Minibinder variants against the PduK BMC domain

Target, the BMC domain of the Salmonella typhimurium microcompartment shell protein PduK: SLGLLEVCGLALAISCADIMAKSASITLLALEKTNGSGWMVIKITGDVASVQAAITTGAHFAEQWNGLVAHKVIARPGEGILLAET

Starting minibinder, 88 residues: SVSSAEAEAMEKKLRREFYEKYGDQPELVDRFEKVLAVAKENMNDDELYEFYEEFGPEEMALALIMFDASGGDAESFVKLFLIVIRSQ

The two are predicted to dock like this:
């Protein structure tokens, strides 16, 4: 599964990444700047339950600092492969 | 490429500005010095220059406060910033 957490500012992004890595069995893939906004995107991977738990924890921390922009979980390989038909 | 002299000049600037604003807060100063020591041990001059450029004194203080609230340590902070560099 892929988890995406978007937050305002570098300081918050680093703190959210740390909390998420400590709170669940996930791998931190990236900490990327978004052009022109000052926002950061944190990308994590792991099983769906771990990614969901981590994103929930990170989003809650970001909300406490008024810096949560967006979050999303894309299930892989479970839900993301559901594009196959027939 | 950034020279050692350029990275050192940025460090001196950050230290001066940080102490001017936050030097009367001993816990914050202690965290600051620990992060700088770990960064210098683990980053090359290009990475150090980027680190000092990204963290002016106010952003550094905010990061140290937030990171302490999250329970993180200096090693984790530096490791995570290196991921920021590699993600660019």
């Amino acid at each position: 599964s892929l988890g995406l957490l978007e937050v305002c500012g570098l300081a918050l992004a680093i703190s959210c990444a740390d909390i998420m890595a400590k709170s669940a069995s996930i791998t931190l893939l990236a900490l990327e700047k978004t052009n022109g906004s000052g926002w950061m995107v944190i990308k994590i991977t792991g099983d769906v339950a771990s990614v969901q738990a981590a994103i929930t924890t990170g989003a809650h921390f970001a909300e406490q600092w008024n810096g949560l922009v967006a979050h999303k979980v894309i299930a892989r390989p479970g839900e993301g492969i559901l594009l196959a038909e027939t | 490429s950034v020279s050692s002299a350029e990275a050192e000049a940025m460090e001196k600037k950050l230290r001066r500005e940080f102490y001017e604003k936050y030097g009367d807060q001993p816990e914050l100063v202690d965290r600051f010095e620990k992060v700088l020591a770990v960064a210098k041990e683990n980053m090359n001059d290009d990475e150090l220059y980027e680190f000092y450029e990204e963290f002016g004194p106010e952003e550094m203080a905010l990061a140290l406060i937030m990171f302490d609230a999250s329970g993180g340590d200096a090693e984790s902070f530096v490791k995570l910033f290196l991921i920021v560099i590699r993600s660019q």

The site spanned a helical face of the target and the neighboring strands. Binder helix 4 lay across target Ala11, Leu12, Ser15, Phe61 and Trp65, while helix 5 covered target Leu10, Ile14 and the strand around Leu31. From helix 3, binder Glu54 formed a salt bridge with target Lys33. All structures and outcomes here were computed, not measured. Each variant was compared with its parent, the best design up to that point.

Met66→Asp, Phe67→Leu and Val84→Tyr together were predicted to strongly disfavor complex formation. Binder Met66 had rested against target Ala11, Leu12 and Trp65; Asp66 left the first two and hydrogen-bonded to target Ser15 and Trp65. Binder Leu67 only grazed target Asp18, while Tyr84 kept the valine's contacts. A carboxylate in a nonpolar patch may have been costly, though its effect was not isolated.

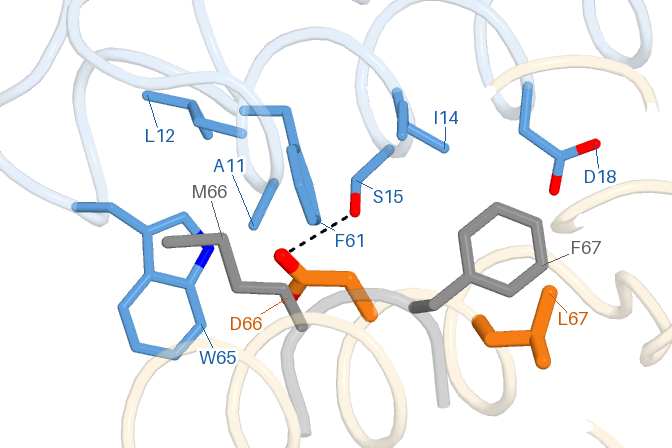
Met66→Asp and Phe67→Leu, with old side chains gray, new ones orange, and target residues including Ala11, Asp18 and Trp65 blue. In every panel, a dashed line is a polar contact in that particular model; the text follows the consensus of the predictions, so the two can differ.

Ala63→Ile with Ser87→His was computed to be very unfavorable for binding. Binder Ile63 reached target Ile14 as well as Ala11, but His87 lost the serine's hydrogen bond to the target Leu31 backbone and found no lasting contact. Binder Ile83 also left target Leu28 and Leu31, suggesting that the end of helix 5 had loosened.

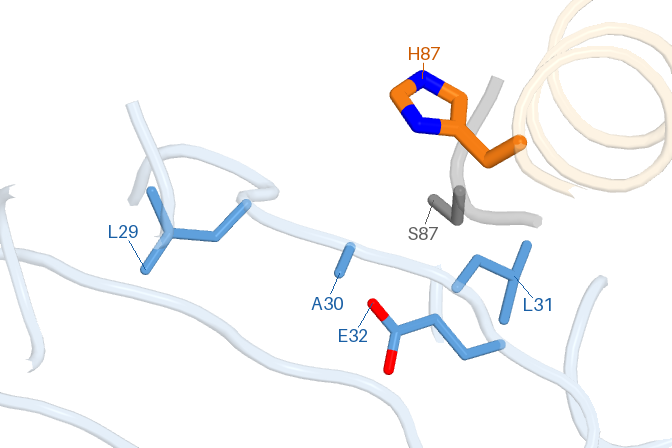
Ser87→His beside target Ala30, Leu31 and Glu32.

Met66→Leu with Ala69→Lys slightly strengthened predicted binding, and this variant became the parent. Binder Leu66 kept the methionine's partners and added target Phe61. Lys69 leaned on target Trp65, where alanine had made no steady contact. Either mutation could have helped by covering more of these aromatic side chains.

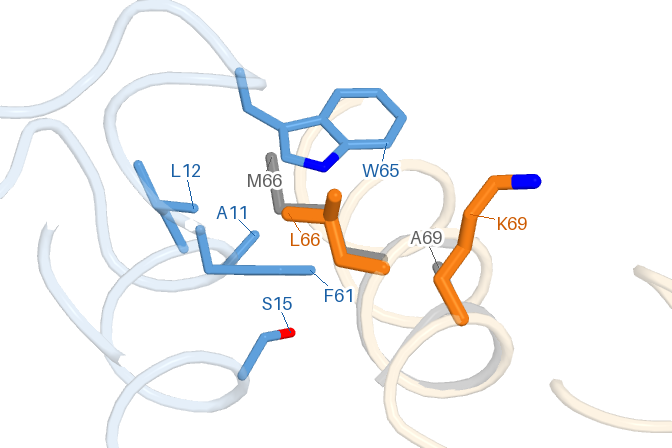
Met66→Leu and Ala69→Lys beside target Ala11, Leu12, Phe61 and Trp65.

Phe67→Tyr likely disfavored complex formation, according to the prediction. Binder Tyr67 stayed against target Ile14 and gained hydrogen bonds to target Asp18 and Ser15. However, binder Ser70 lost its own bond to that aspartate, and Leu66 left target Phe61. The added hydroxyl may have disturbed its neighbors more than its bonding repaid.

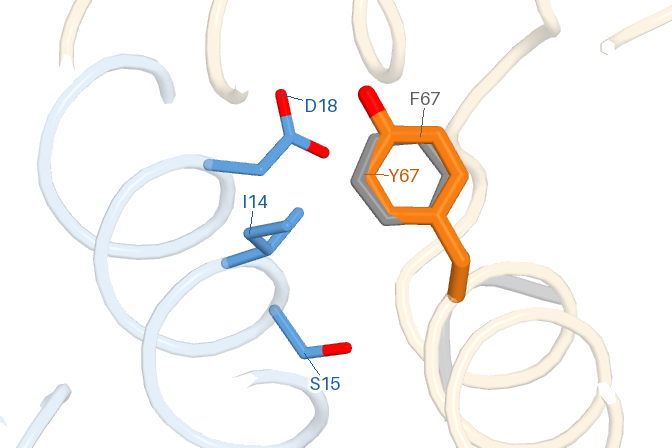
Phe67→Tyr beside target Ile14, Ser15 and Asp18.

Lys21→Phe, Glu54→Asp and Pro57→Ala together were about neutral for modelled binding, and the parent was retained. Binder positions 21 and 57 had no stable target contact before or after. Asp54, though a methylene shorter than glutamate, still paired with target Lys33.

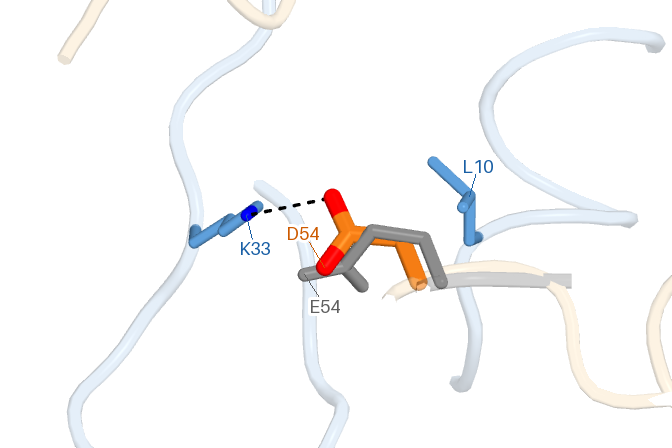
Glu54→Asp beside target Leu10 and Lys33.

Leu66→Phe left predicted binding essentially unchanged and was not kept. The ring retained the leucine's partners and added target Ser15, while binder Ser70 and Gly71 lost hydrogen bonds to target Asp18 and Lys22, respectively. The patch seemed to accept a larger hydrophobic group without rewarding it.

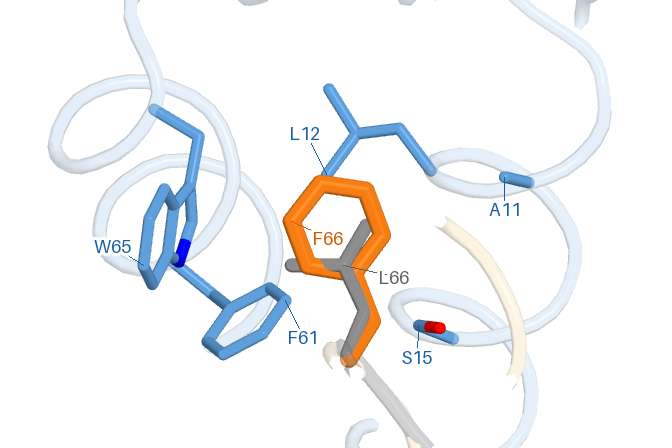
Leu66→Phe among target Ala11, Leu12, Ser15, Phe61 and Trp65.

Glu54→Tyr, Lys69→Ile and Val84→Met together were predicted to heavily disfavor complex formation. Binder Tyr54 touched target Leu10 but could not form the salt bridge to target Lys33. Binder Ile69 remained on target Trp65, and Met84 lost the valine's contact with target Met40. Both losses plausibly contributed.

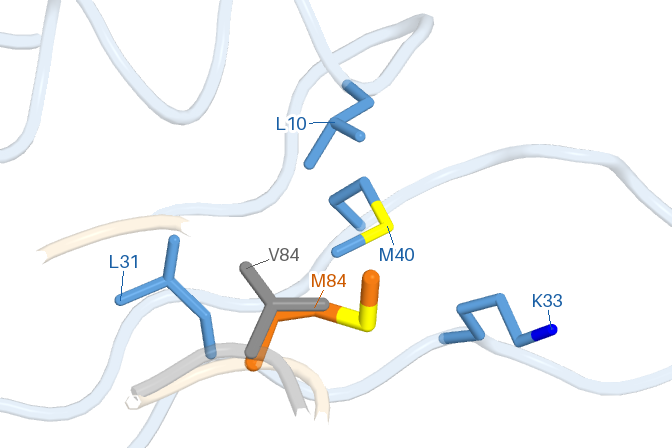
Val84→Met beside target Leu10, Leu31, Lys33 and Met40.

Phe67→Ile was favorable for computed binding and joined the parent. The binder's phenyl ring had lain against target Ile14, Ser15 and Asp18, whereas isoleucine only brushed Ser15. Elsewhere, binder Glu54 gained contact with target Leu10, and binder Leu62 with target Trp65, but other contacts disappeared. These exchanges did not clearly explain the improvement.

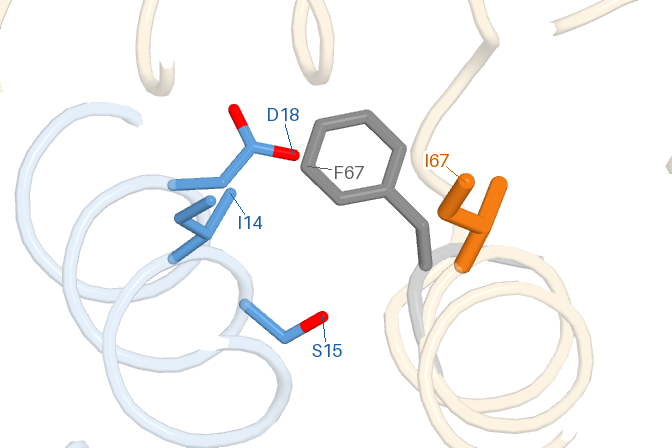
Phe67→Ile beside target Ile14, Ser15 and Asp18.

Glu54→Val with Ser70→Leu greatly weakened predicted binding. Binder Val54 stayed on target Leu10 but had no charge to offer target Lys33. Binder Leu70 spread from target Ile19 onto Ser15 and Phe61, while binder Leu66 came off target Ala11. The missing salt bridge, crowding along helix 4, or both could have been responsible.

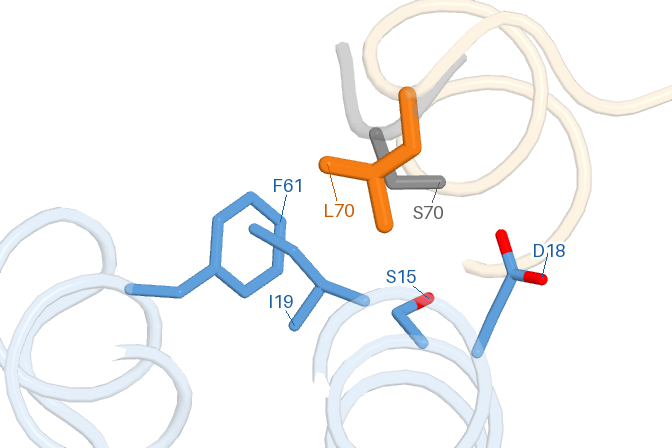
Ser70→Leu beside target Ser15, Asp18, Ile19 and Phe61.

Ala63→Phe likely left complex formation unaffected, going by the computation, and was not carried forward. Binder Ala63 had scarcely reached target Ala11, whereas the ring covered both Ala11 and Ile14 of the target. There appeared to be room here, but little to gain from filling it.

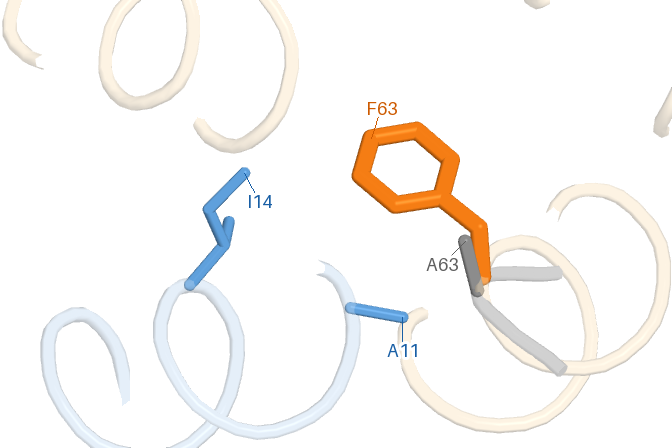
Ala63→Phe beside target Ala11 and Ile14.

Leu66→Ile with Ser70→Phe was highly unfavorable for modelled binding. Binder Ile66 kept target Phe61 and Trp65 but lost Ala11 and Leu12, and binder Phe70 extended onto the same aromatic pair. Branching near the backbone may have suited position 66 poorly, or the new ring may have competed for space.

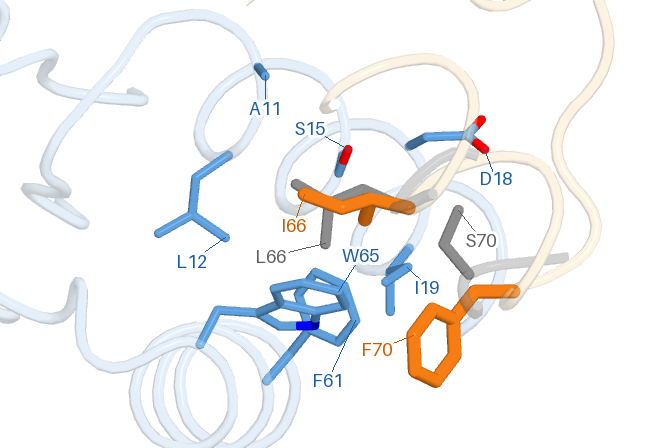
Leu66→Ile and Ser70→Phe beside target Ala11, Leu12, Ile19, Phe61 and Trp65.

Leu66→Met left expected binding about the same, so leucine stayed. Methionine held target Ala11, Leu12 and Trp65 without reaching Phe61. That last contact therefore seemed dispensable, at least in this parent.

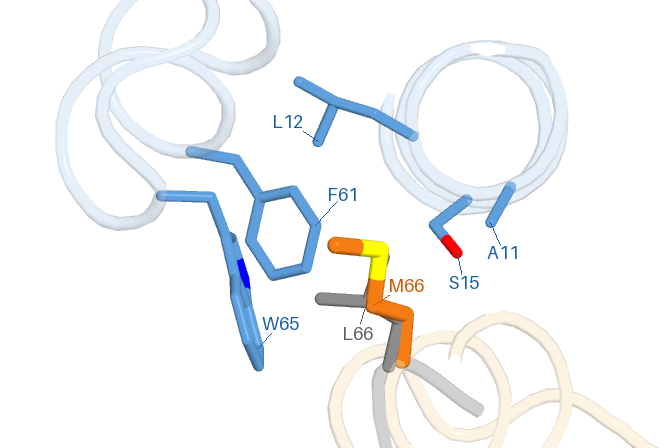
Leu66→Met among target Ala11, Leu12, Phe61 and Trp65.

Glu54→Asp with Ser87→Leu was computed to strongly disfavor complex formation. Binder Asp54 preserved the contacts with target Leu10 and Lys33. Binder Ser87 had lightly touched target Leu31 and Glu32; leucine instead skimmed target Leu28, Leu29 and Ala30. Since Asp54 had been tolerated earlier, the bulkier residue against the strand was the likelier cause.

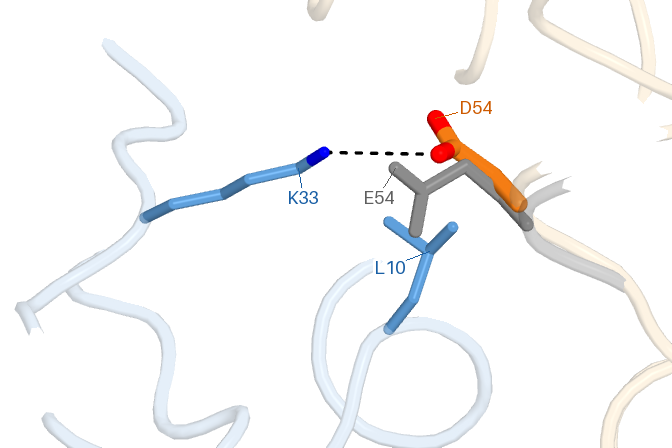
Glu54→Asp beside target Leu10 and Lys33.

Leu66→Val with Ser87→Arg was very unfavorable for predicted binding. The shorter Val66 no longer reached target Ala11, and binder Glu59 lost its hydrogen bond to that residue's backbone. Binder Arg87 bonded to the backbone of target Leu29 but gave up the serine's light contacts. The two effects could not be separated.

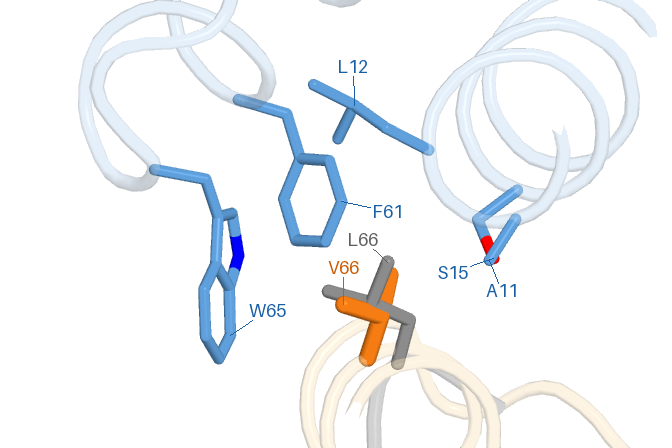
Leu66→Val among target Ala11, Leu12, Phe61 and Trp65.

Glu54→Tyr on its own weakened modelled binding. Tyrosine maintained contact with target Leu10, but the salt bridge to target Lys33 disappeared and binder Glu59 came away from target Ala11. This was the most direct indication that nonpolar contact at position 54 could not replace the negative charge.

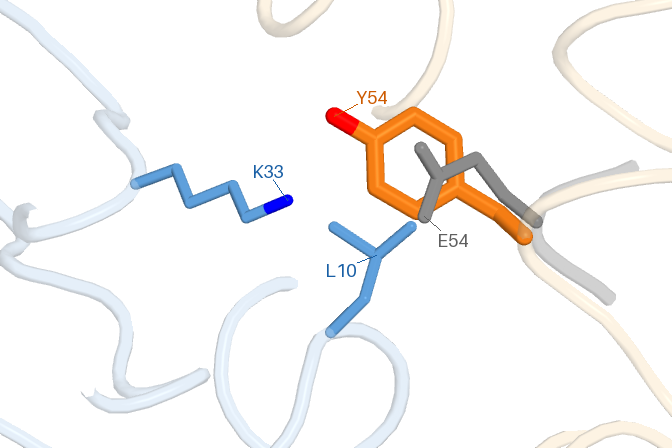
Glu54→Tyr beside target Leu10 and Lys33.

Glu59→Gln with Leu80→Trp was predicted to leave complex formation largely unaffected, and neither was kept. Binder Gln59 lost the hydrogen bond to the target Ala11 backbone. Binder Trp80 exchanged target Leu31 for Ala17, Ala21 and Leu28, and hydrogen-bonded to target Asp18. A gain may have offset a loss, or both may have mattered little.

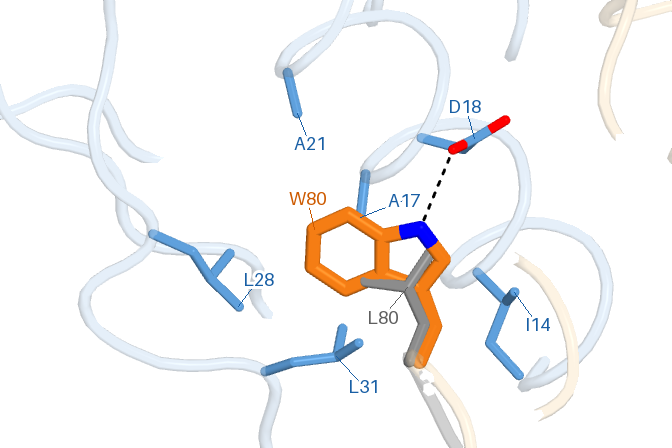
Leu80→Trp among target Ile14, Ala17, Asp18, Ala21, Leu28 and Leu31.

Glu54→Asp, Ser76→Asp and Phe81→Tyr together were favorable for computed binding and were all kept. Binder Ser76 had only grazed the target; Asp76 formed a salt bridge with target Lys22, despite lying near the like charge of target Asp18. Binder Asp54 and Tyr81 retained their predecessors' partners. The new charge pair was a plausible source of the gain, but was never tested alone.

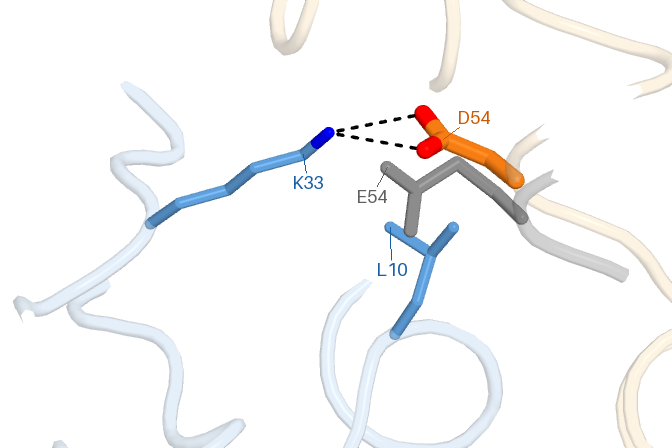
Glu54→Asp beside target Leu10 and Lys33.

That variant was the best overall, with a confidently modelled interface and far better predicted binding than the start. It carried Glu54→Asp, Met66→Leu, Phe67→Ile, Ala69→Lys, Ser76→Asp and Phe81→Tyr.

Final sequence: SVSSAEAEAMEKKLRREFYEKYGDQPELVDRFEKVLAVAKENMNDDELYEFYEDFGPEEMALALILIDKSGGDAEDFVKLYLIVIRSQ

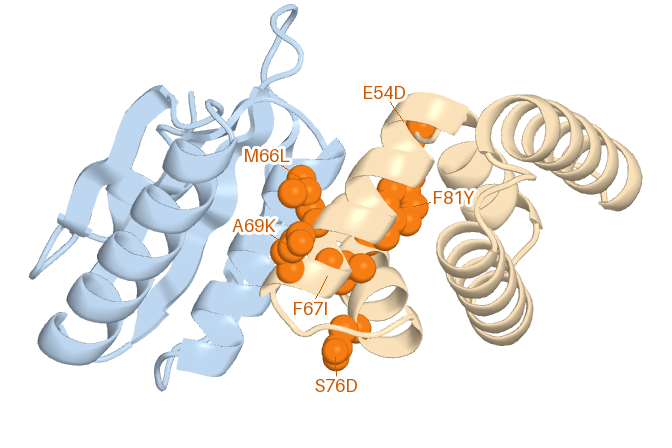
The final complex, with the target pale blue, the binder pale orange, and side chains that differ from the start as orange spheres.

Overall, the predictions favored a nonpolar center flanked by charge pairs. Binder position 66 suited leucine, methionine or phenylalanine, each spanning target Ala11, Leu12 and Trp65. Binder Phe55, Phe77, Leu80, Tyr81, Ile83 and Val84 covered the hydrophobic surface around target Leu10, Ile14 and Leu31. An acidic side chain was preferred at binder position 54, facing target Lys33, and isoleucine was preferred to an aromatic ring at 67. Binder Lys69 over target Trp65 and binder Asp76 opposite target Lys22 were favored as parts of combinations.

The predictions argued against removing the charge at binder position 54 or placing tyrosine at 67. Less certainly, since these mutations always had companions, they argued against aspartate or β-branched residues at 66, larger residues at 84, and bulky replacements for Ser70 and Ser87. In the final model, those two small side chains hydrogen-bonded to target Asp18 and the target Leu31 backbone, respectively.